The target was a DUF503 domain-containing protein from an Aerophobetes bacterium, and the binder was a nanobody, numbered here sequentially along its chain.

Target sequence: MVIGTLELYIRLLSCNSLKDKRRIVKSLLSRIRNNFNVSIAEVGDYPLWRRAKIGIAFLSPNIQYSNKVLDKILEFIEKEGDFFIIDYRKEIL

Starting nanobody: QVQLVESGGGLVQAGASLRLSCAASGSILQSSYVVPGWYRQAPGKQRELVAAIQIIIGRTNYADSVKGRFTISRDRAKNMVYLQMNSLKPEDTAVYYCNFFRFSSSSSNESWGQGTQVTVSS

A model of the two together, with the target as the first chain:
Amino acid sequence: MVIGTLELYIRLLSCNSLKDKRRIVKSLLSRIRNNFNVSIAEVGDYPLWRRAKIGIAFLSPNIQYSNKVLDKILEFIEKEGDFFIIDYRKEIL
Amino acid sequence: QVQLVESGGGLVQAGASLRLSCAASGSILQSSYVVPGWYRQAPGKQRELVAAIQIIIGRTNYADSVKGRFTISRDRAKNMVYLQMNSLKPEDTAVYYCNFFRFSSSSSNESWGQGTQVTVSS
């Protein structure tokens, strides 16, 4: 039993205000929760509306399954909205 | 500070092509934390994303209205970003801006060009 974790750094390409950011990020987090069995939240960069820092955690039976889930989440994000993943940090505990 | 200079705008007829260029000062396109992009603003409208590119891996993002017609590219050695615009339509008429976003842990640094006018007549 392992805990998969992912820390995402995202460029918000079409965001023009903190109000826009709250809407865009809330929508993104909701779509991920609906498609993956994970805990997810914004975890930093709150006042910076042109970027977001997102944290993800999930319980996994093994490292191989953790990596599969992480890859699917990354692929899902890349298909959604006007944003890029700039960097991510993966850790399996 | 990074300075950005756009060129390649002009007046063209519908169906024509233009290539916009953005010259960046220094060696900014060598950083993996830079996201170049093109934005446009028509009179009375808000600025909208046209295209963006993740500089190292070349992943692109396009507005739906330009997909299949416009192509963003970069030349990291020449410190240049391009927008190839094909099959131009009157609705593409706008001022086009080059934007560089630098990603750092403590701040977000954005640079904008002065803009280049693109006018597409019917």

The site lay across the target's strands and neighboring loops. It combined hydrophobic side chains (Tyr9, Leu13, Phe84, Ile86) with basic ones (Arg11, Arg50, Arg51) and acidic ones (Glu78, Asp82, Asp87). The nanobody met it with all three CDR loops and part of its framework. All structures and effects described here came from computation, not experiment.

## Mutant 1: positions 53 and 99

Mutating isoleucine 53 to valine and asparagine 99 to arginine made predicted binding much weaker. Ile53, in CDR2, had only grazed the target's Phe84, and Asn99, in CDR3, had only grazed its Arg11. The mutant could not be placed reliably on the target. A positive charge beside Arg11 may have been repelled, although the two mutations were not separated.

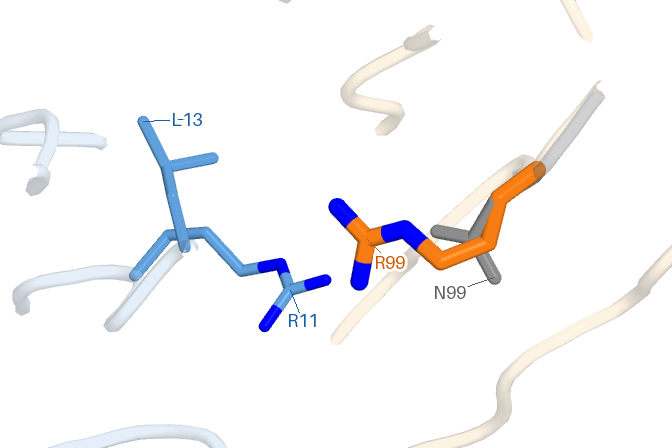
Asparagine 99 to arginine, laid onto the earlier pose near target Arg11 and Leu13, with the old side chain gray, the new one orange and target residues blue. In every panel, a dashed line is a polar contact in that particular model; the text counts only contacts that most of the models share.

## Mutant 2: positions 103 and 108

With phenylalanine 103 changed to glutamate and serine 108 to tryptophan, both in CDR3, the nanobody was predicted to bind more loosely. Phe103 had rested against the target's Tyr9, Arg51 and Ile86, while Ser108 had brushed Leu48 and Arg51. No dependable pose remained. Either a charge on a partly hydrophobic patch or a bulky ring replacing serine could have been responsible.

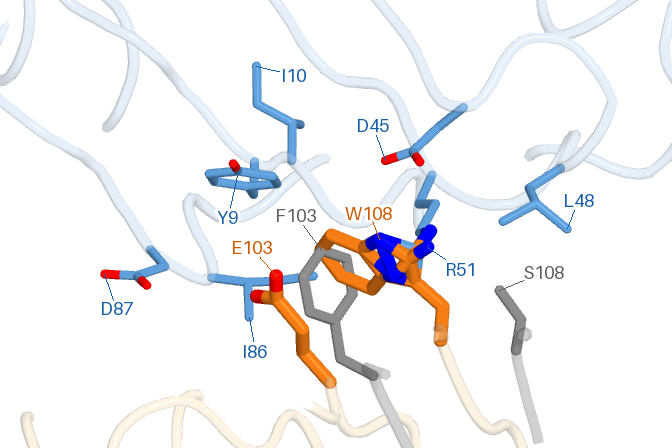
Phenylalanine 103 to glutamate and serine 108 to tryptophan, with target residues including Tyr9, Leu48, Arg51 and Ile86.

## Mutant 3: positions 52 and 99

The mutations examined next were alanine 52 to methionine and asparagine 99 to glutamine, and predicted binding worsened sharply. Ala52, in CDR2, had fitted against the target's Leu13 and Phe84, where methionine may have lacked room. Glutamine lengthened the side chain near the target's Arg11. The resulting complex was too uncertain to reveal new contacts.

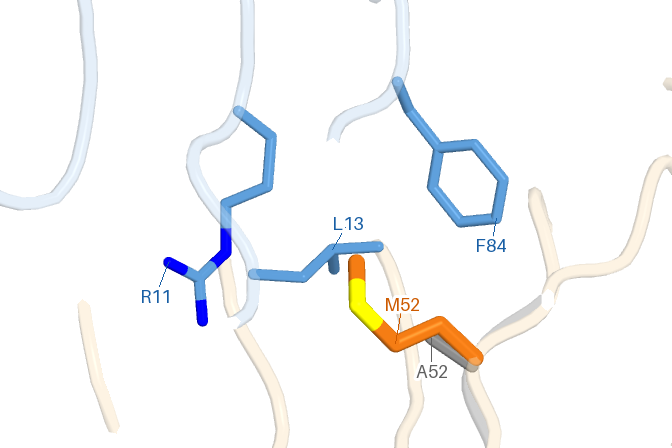
Alanine 52 to methionine, laid onto the earlier pose beside target Arg11, Leu13 and Phe84.

## Mutant 4: positions 53 and 99

The mutant combining isoleucine 53 to valine with asparagine 99 to serine showed poorer predicted binding. Both mutations shortened side chains in marginal contact with the target, at Phe84 and Arg11 respectively, and the pose became unreliable. The loss was smaller than in mutant 1, suggesting that, alongside Val53, serine was less disruptive than arginine at position 99.

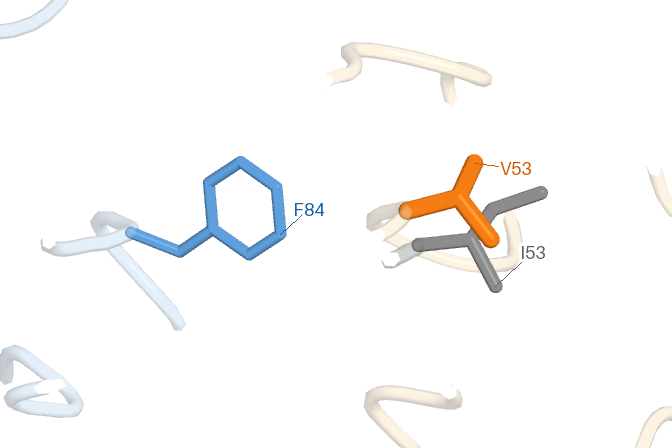
Isoleucine 53 to valine near target Phe84.

## Mutant 5: positions 52 and 108

Alanine 52 to methionine was evaluated together with serine 108 to tyrosine, and the prediction was strongly unfavorable. Large side chains replaced small ones beside the target's Leu13 and Phe84, and near its Leu48 and Arg51. No trustworthy binding geometry emerged. Both Met52 mutants had now fared badly, which cast suspicion on methionine without isolating its effect.

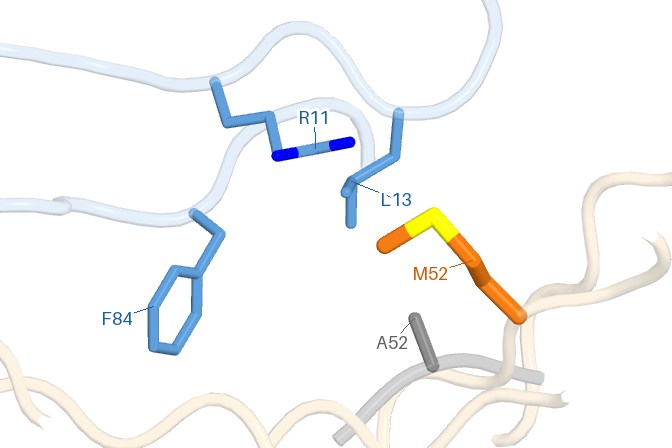
Alanine 52 to methionine beside target Arg11, Leu13 and Phe84.

## Mutant 6: positions 52 and 108

Following alanine 52 to glycine and serine 108 to aspartate, the complex was predicted to be much less stable. Glycine removed the methyl group that had met the target's Leu13 and Phe84. Aspartate might have paired with the target's Arg51, but the pose was too doubtful to show this. Position 52 may have needed alanine's particular size, though each replacement came with a second mutation.

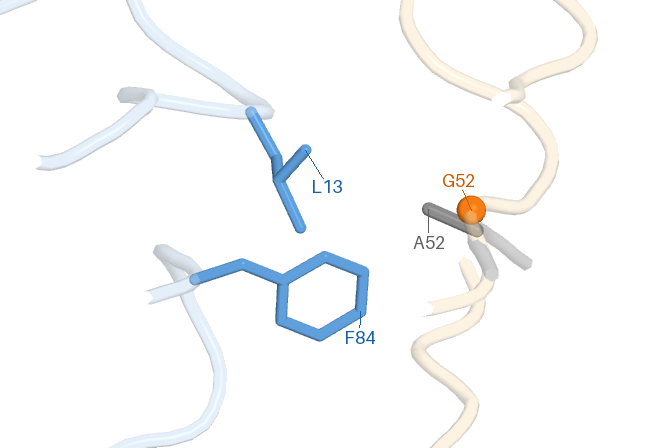
Alanine 52 to glycine beside target Leu13 and Phe84.

## Mutant 7: position 99

Asparagine 99 to serine, on its own, made predicted binding weaker. The light contact with the target's Arg11 gave way to an uncertain pose, so this mutation was enough to account for mutant 4. Since longer and shorter replacements had all accompanied losses, asparagine's reach and amide group probably mattered more than its slight contact implied.

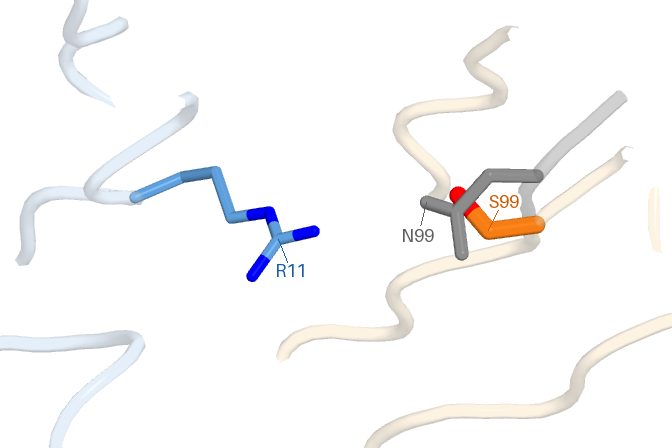
Asparagine 99 to serine near target Arg11.

## Mutant 8: position 59

With arginine 59 changed to phenylalanine, the nanobody was predicted to bind far more loosely. This CDR2 arginine had lain against the target's Phe84 and formed a salt bridge with its helical Glu78. The mutant found no convincing pose. Phenylalanine offered hydrophobic surface but no charge, so the missing ion pair was a likely cause.

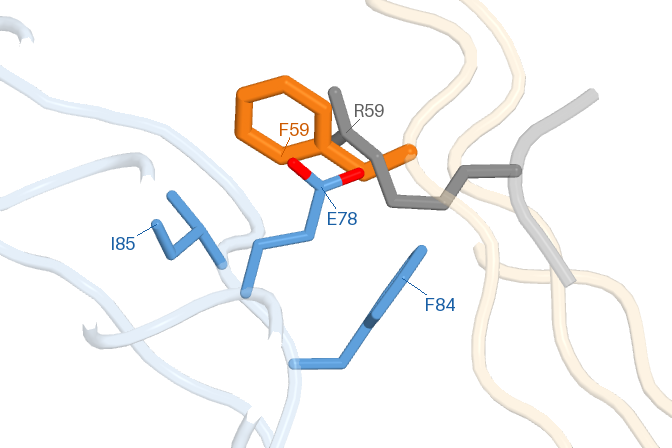
Arginine 59 to phenylalanine near target Glu78, Phe84 and Ile85.

## Mutant 9: positions 53 and 59

Next came isoleucine 53 to phenylalanine with arginine 59 to glutamine, and predicted binding worsened greatly. The first added bulk near the target's Phe84, and the second removed the charge facing its Glu78. Placement was again unreliable. The result fitted a need for positive charge at position 59, although Phe53 could have contributed.

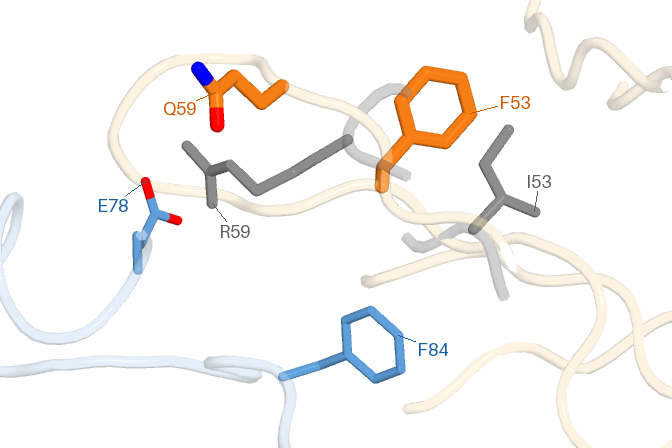
Arginine 59 to glutamine and isoleucine 53 to phenylalanine, with target Glu78 and Phe84.

## Mutant 10: positions 35 and 108

The mutant carrying valine 35 to proline and serine 108 to glycine showed much poorer predicted binding. Val35, in CDR1, had nestled against the target's Arg11, Phe84 and Ile86, and Ser108 had lain near its Arg51. The complex could not be modelled with confidence. Proline restricts a backbone while glycine loosens it, so either might have reshaped its loop.

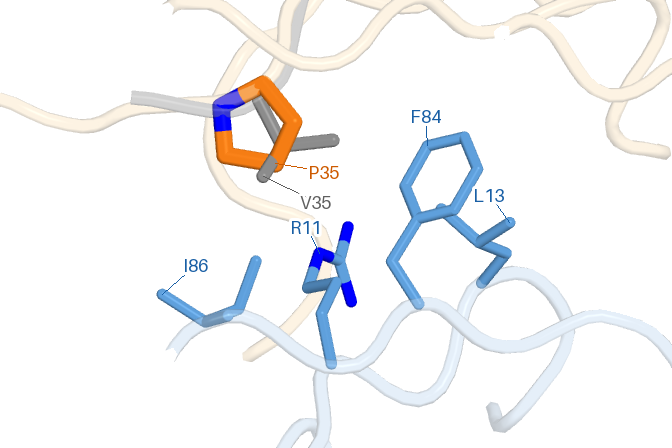
Valine 35 to proline, laid onto the earlier pose beside target Arg11, Leu13, Phe84 and Ile86.

## Mutant 11: position 105

Serine 105 to isoleucine was evaluated in CDR3, and the prediction was neutral. Serine had skimmed the target's Arg51, and isoleucine skimmed both Arg51 and Tyr9. The nanobody's Asn99 gained a hydrogen bond to Arg11, while its Tyr33 lost contact with Ile86 and its Val35 with Arg11. These shifts apparently balanced, and the starting nanobody remained the best design so far.

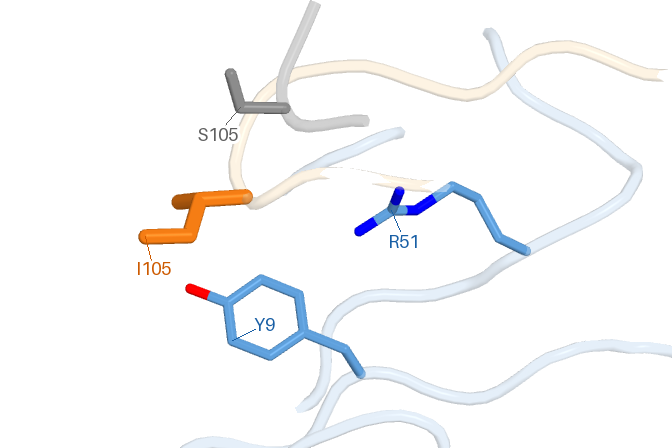
Serine 105 to isoleucine near target Tyr9 and Arg51.

## Mutant 12: position 36

Following proline 36 to leucine, the complex was predicted to be more stable. Neither residue at this CDR1 position touched the target consistently. Elsewhere, the nanobody's Gln54 gained contact with the target's Ile86, and both the Ser105 backbone and Ser108 gained hydrogen bonds to Arg51, although Val35 lost contact with Arg11. The benefit was presumably indirect, perhaps from relaxing proline's backbone constraint. This became the best design so far.

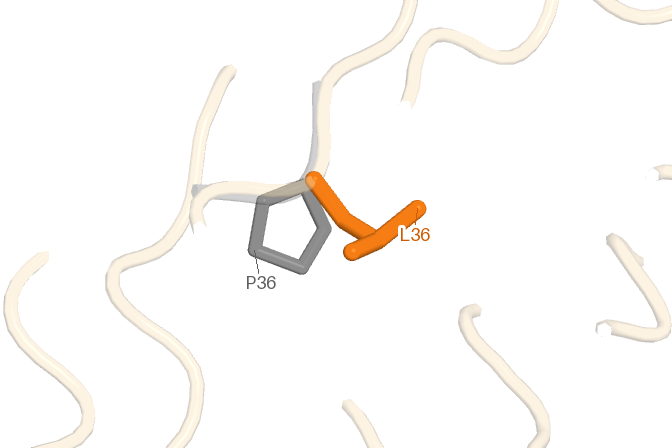
Proline 36 to leucine, with no target residue close enough to be drawn.

## Mutant 13: positions 105 and 110

Mutating serine 105 to arginine and glutamate 110 to arginine made predicted binding much weaker. In CDR3, the Ser105 backbone had hydrogen-bonded to the target's Arg51, and Glu110 had formed salt bridges with its Arg11 and Arg50. No credible pose survived. Reversing the charge that faced two arginines was the likelier culprit, but it was not tested alone.

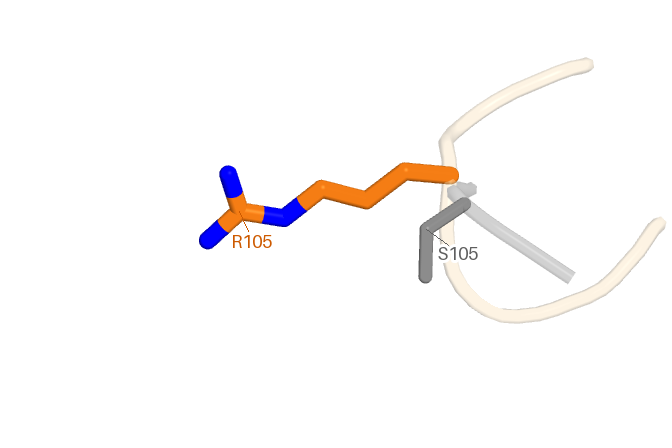
Serine 105 to arginine, laid onto the earlier pose, with no target residue close enough to be drawn.

## Mutant 14: positions 32 and 104

With serine 32 changed to arginine and serine 104 to arginine, the nanobody was predicted to bind more tightly. In CDR1, Ser32 had made no lasting contact, whereas Arg32 reached the target's Asp87 in a salt bridge. In CDR3, Arg104 kept serine's backbone hydrogen bond to the target's Arg51, while Ser105 lost its own. The new ion pair was a plausible, though unisolated, source of the gain. Both mutations joined Leu36 in the best design so far.

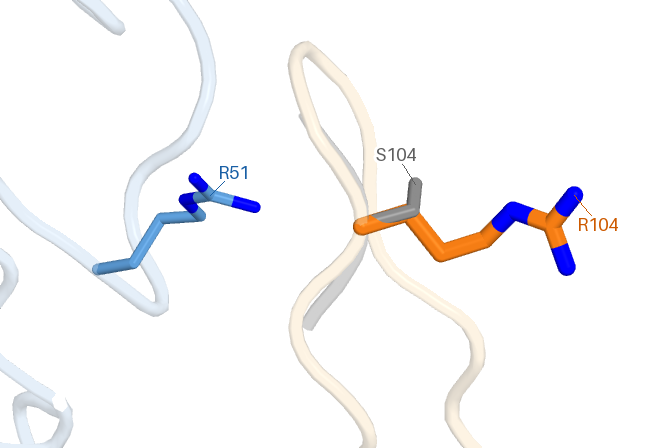
Serine 104 to arginine beside target Arg51.

## Mutant 15: position 54

The next mutation was glutamine 54 to valine, and predicted binding worsened markedly. This CDR2 glutamine had pressed against the target's Phe84 and Ile86 while hydrogen-bonding to the backbone of Ile85. With valine, the pose became doubtful. Even among hydrophobic neighbors, the position seemed to need a side chain long and polar enough to reach that backbone.

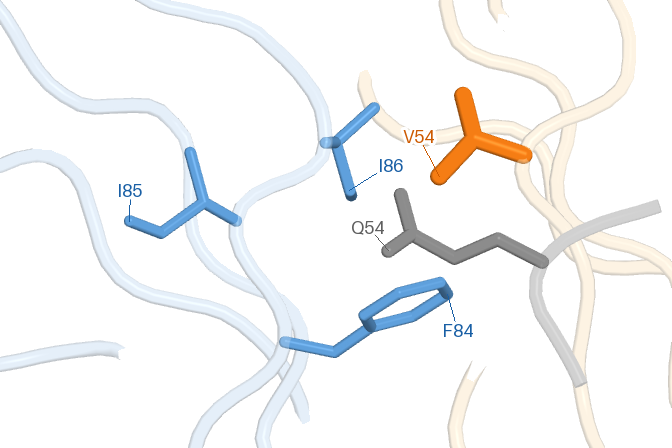
Glutamine 54 to valine beside target Phe84, Ile85 and Ile86.

## Mutant 16: positions 101 and 103

The mutant with phenylalanine 101 to aspartate and phenylalanine 103 to tyrosine showed far poorer predicted binding. In CDR3, Phe101 had lain against the target's Arg11, Arg50 and Arg51. Aspartate formed salt bridges with Arg11 and Arg51 but lost Arg50. Tyr103 kept contact with the target's Tyr9, Arg51 and Ile86, but not with Ile10 and Arg11, which Phe103 also touched in the best design so far.

The nanobody's Arg47 and Arg102 gained backbone hydrogen bonds to Asn16 and Arg51 respectively, while its Tyr39, Leu49 and Gln54 lost packing against Leu13, Asp82 and Ile86. The new salt bridges apparently could not repay the lost packing.

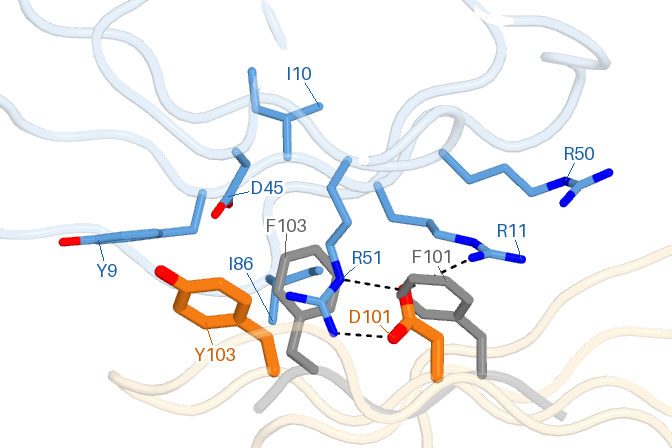
Phenylalanine 101 to aspartate and phenylalanine 103 to tyrosine, with target residues including Tyr9, Arg11, Arg50, Arg51 and Ile86.

## Mutant 17: position 108

Serine 108 to valine was evaluated alone, and the prediction was strongly unfavorable. Serine's hydrogen bond to the target's Arg51 gave way to simple packing. The nanobody's Ser105 regained its backbone bond to Arg51, but Gln54 lost contact with the target's Ile86. A small side chain with a hydroxyl seemed to suit this position, consistent with the earlier double mutants.

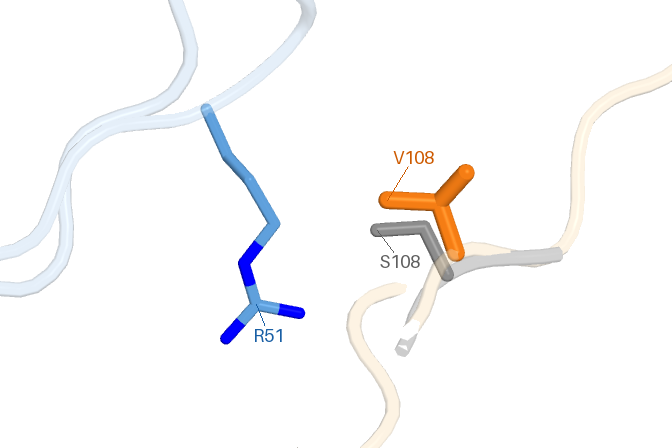
Serine 108 to valine beside target Arg51.

## Mutant 18: positions 30 and 103

Following glutamine 30 to asparagine and phenylalanine 103 to methionine, the complex was predicted to be more stable. Neither residue at position 30, in CDR1, made a persistent contact. Met103 still met the target's Tyr9, Arg51 and Ile86 but gave up Ile10 and Arg11, and the nanobody's Asn61 lost a hydrogen bond to the target's Phe83 backbone. The contacts did not explain the gain, and neither mutation could be credited alone. Both were kept in the best design so far.

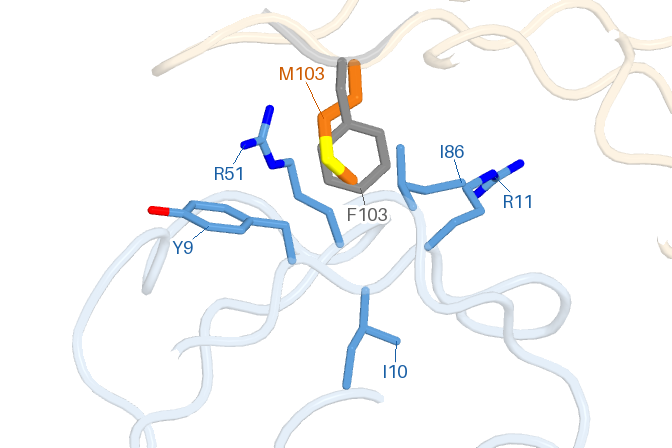
Phenylalanine 103 to methionine among target Tyr9, Ile10, Arg11, Arg51 and Ile86.

## Mutant 19: positions 35 and 53

Mutating valine 35 to phenylalanine and isoleucine 53 to valine made predicted binding much weaker. Val35 had sat against the target's Phe84, which Ile53 touched only lightly, and the mutant had no well-defined pose. An aromatic ring may have crowded this spot, though Val53 could also have contributed. Neither mutation was kept.

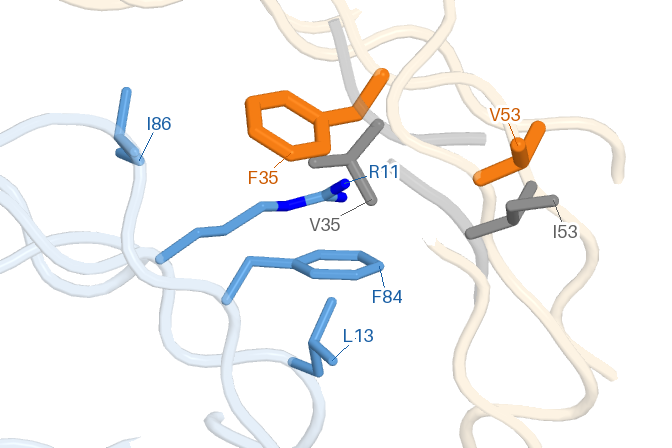
Valine 35 to phenylalanine and isoleucine 53 to valine, with target Arg11, Leu13, Phe84 and Ile86.

## The overall best design

Mutant 18 was the best overall, with a confidently modelled interface and far better predicted binding than the start. It carried glutamine 30 to asparagine, serine 32 to arginine, proline 36 to leucine, phenylalanine 103 to methionine and serine 104 to arginine.

Final nanobody: QVQLVESGGGLVQAGASLRLSCAASGSILNSRYVVLGWYRQAPGKQRELVAAIQIIIGRTNYADSVKGRFTISRDRAKNMVYLQMNSLKPEDTAVYYCNFFRMRSSSSNESWGQGTQVTVSS

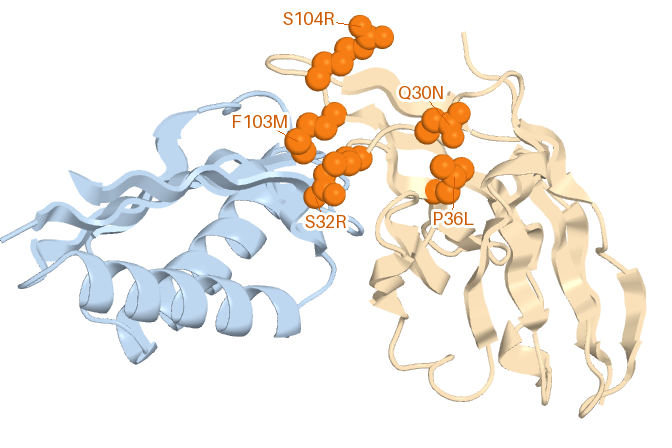
The whole final complex, with the target pale blue, the binder pale orange and the side chains that differ from the start as orange spheres.

## What the predictions favored

Around the target's Leu13 and Phe84, the predictions favored compact hydrophobic side chains at nanobody Val35 and Ala52, supported by Tyr39, Leu49 and Asn61. They also favored the long amide of Gln54 reaching the target's Ile85 backbone, and the positive charge of Arg59 facing its Glu78. The target's Asp87 was hydrogen-bonded by Tyr33. The Arg32 salt bridge seen in mutant 14 was not among the final model's main contacts, making it a less certain feature.

At the target's Arg11, Arg50 and Arg51, the favored partners were the amide of Asn99, the ring of Phe101, the hydroxyl of Ser108 and the negative charge of Glu110. Hydrophobic Met103 covered the target's Tyr9 and Ile86. Nanobody positions 104, 105 and 107 held Arg51 through their backbones, which may be why 104 accepted arginine and 105 isoleucine. Away from the interface, leucine was preferred to proline at position 36.

The predictions argued against removing the charge at position 59, shortening the amides at 54 and 99, or replacing the hydroxyl at 108. With less certainty, since the evidence came from double mutants, they also disfavored reshaping 35, 52 or 53, introducing acids at 101 or 103, and reversing the charge at 110.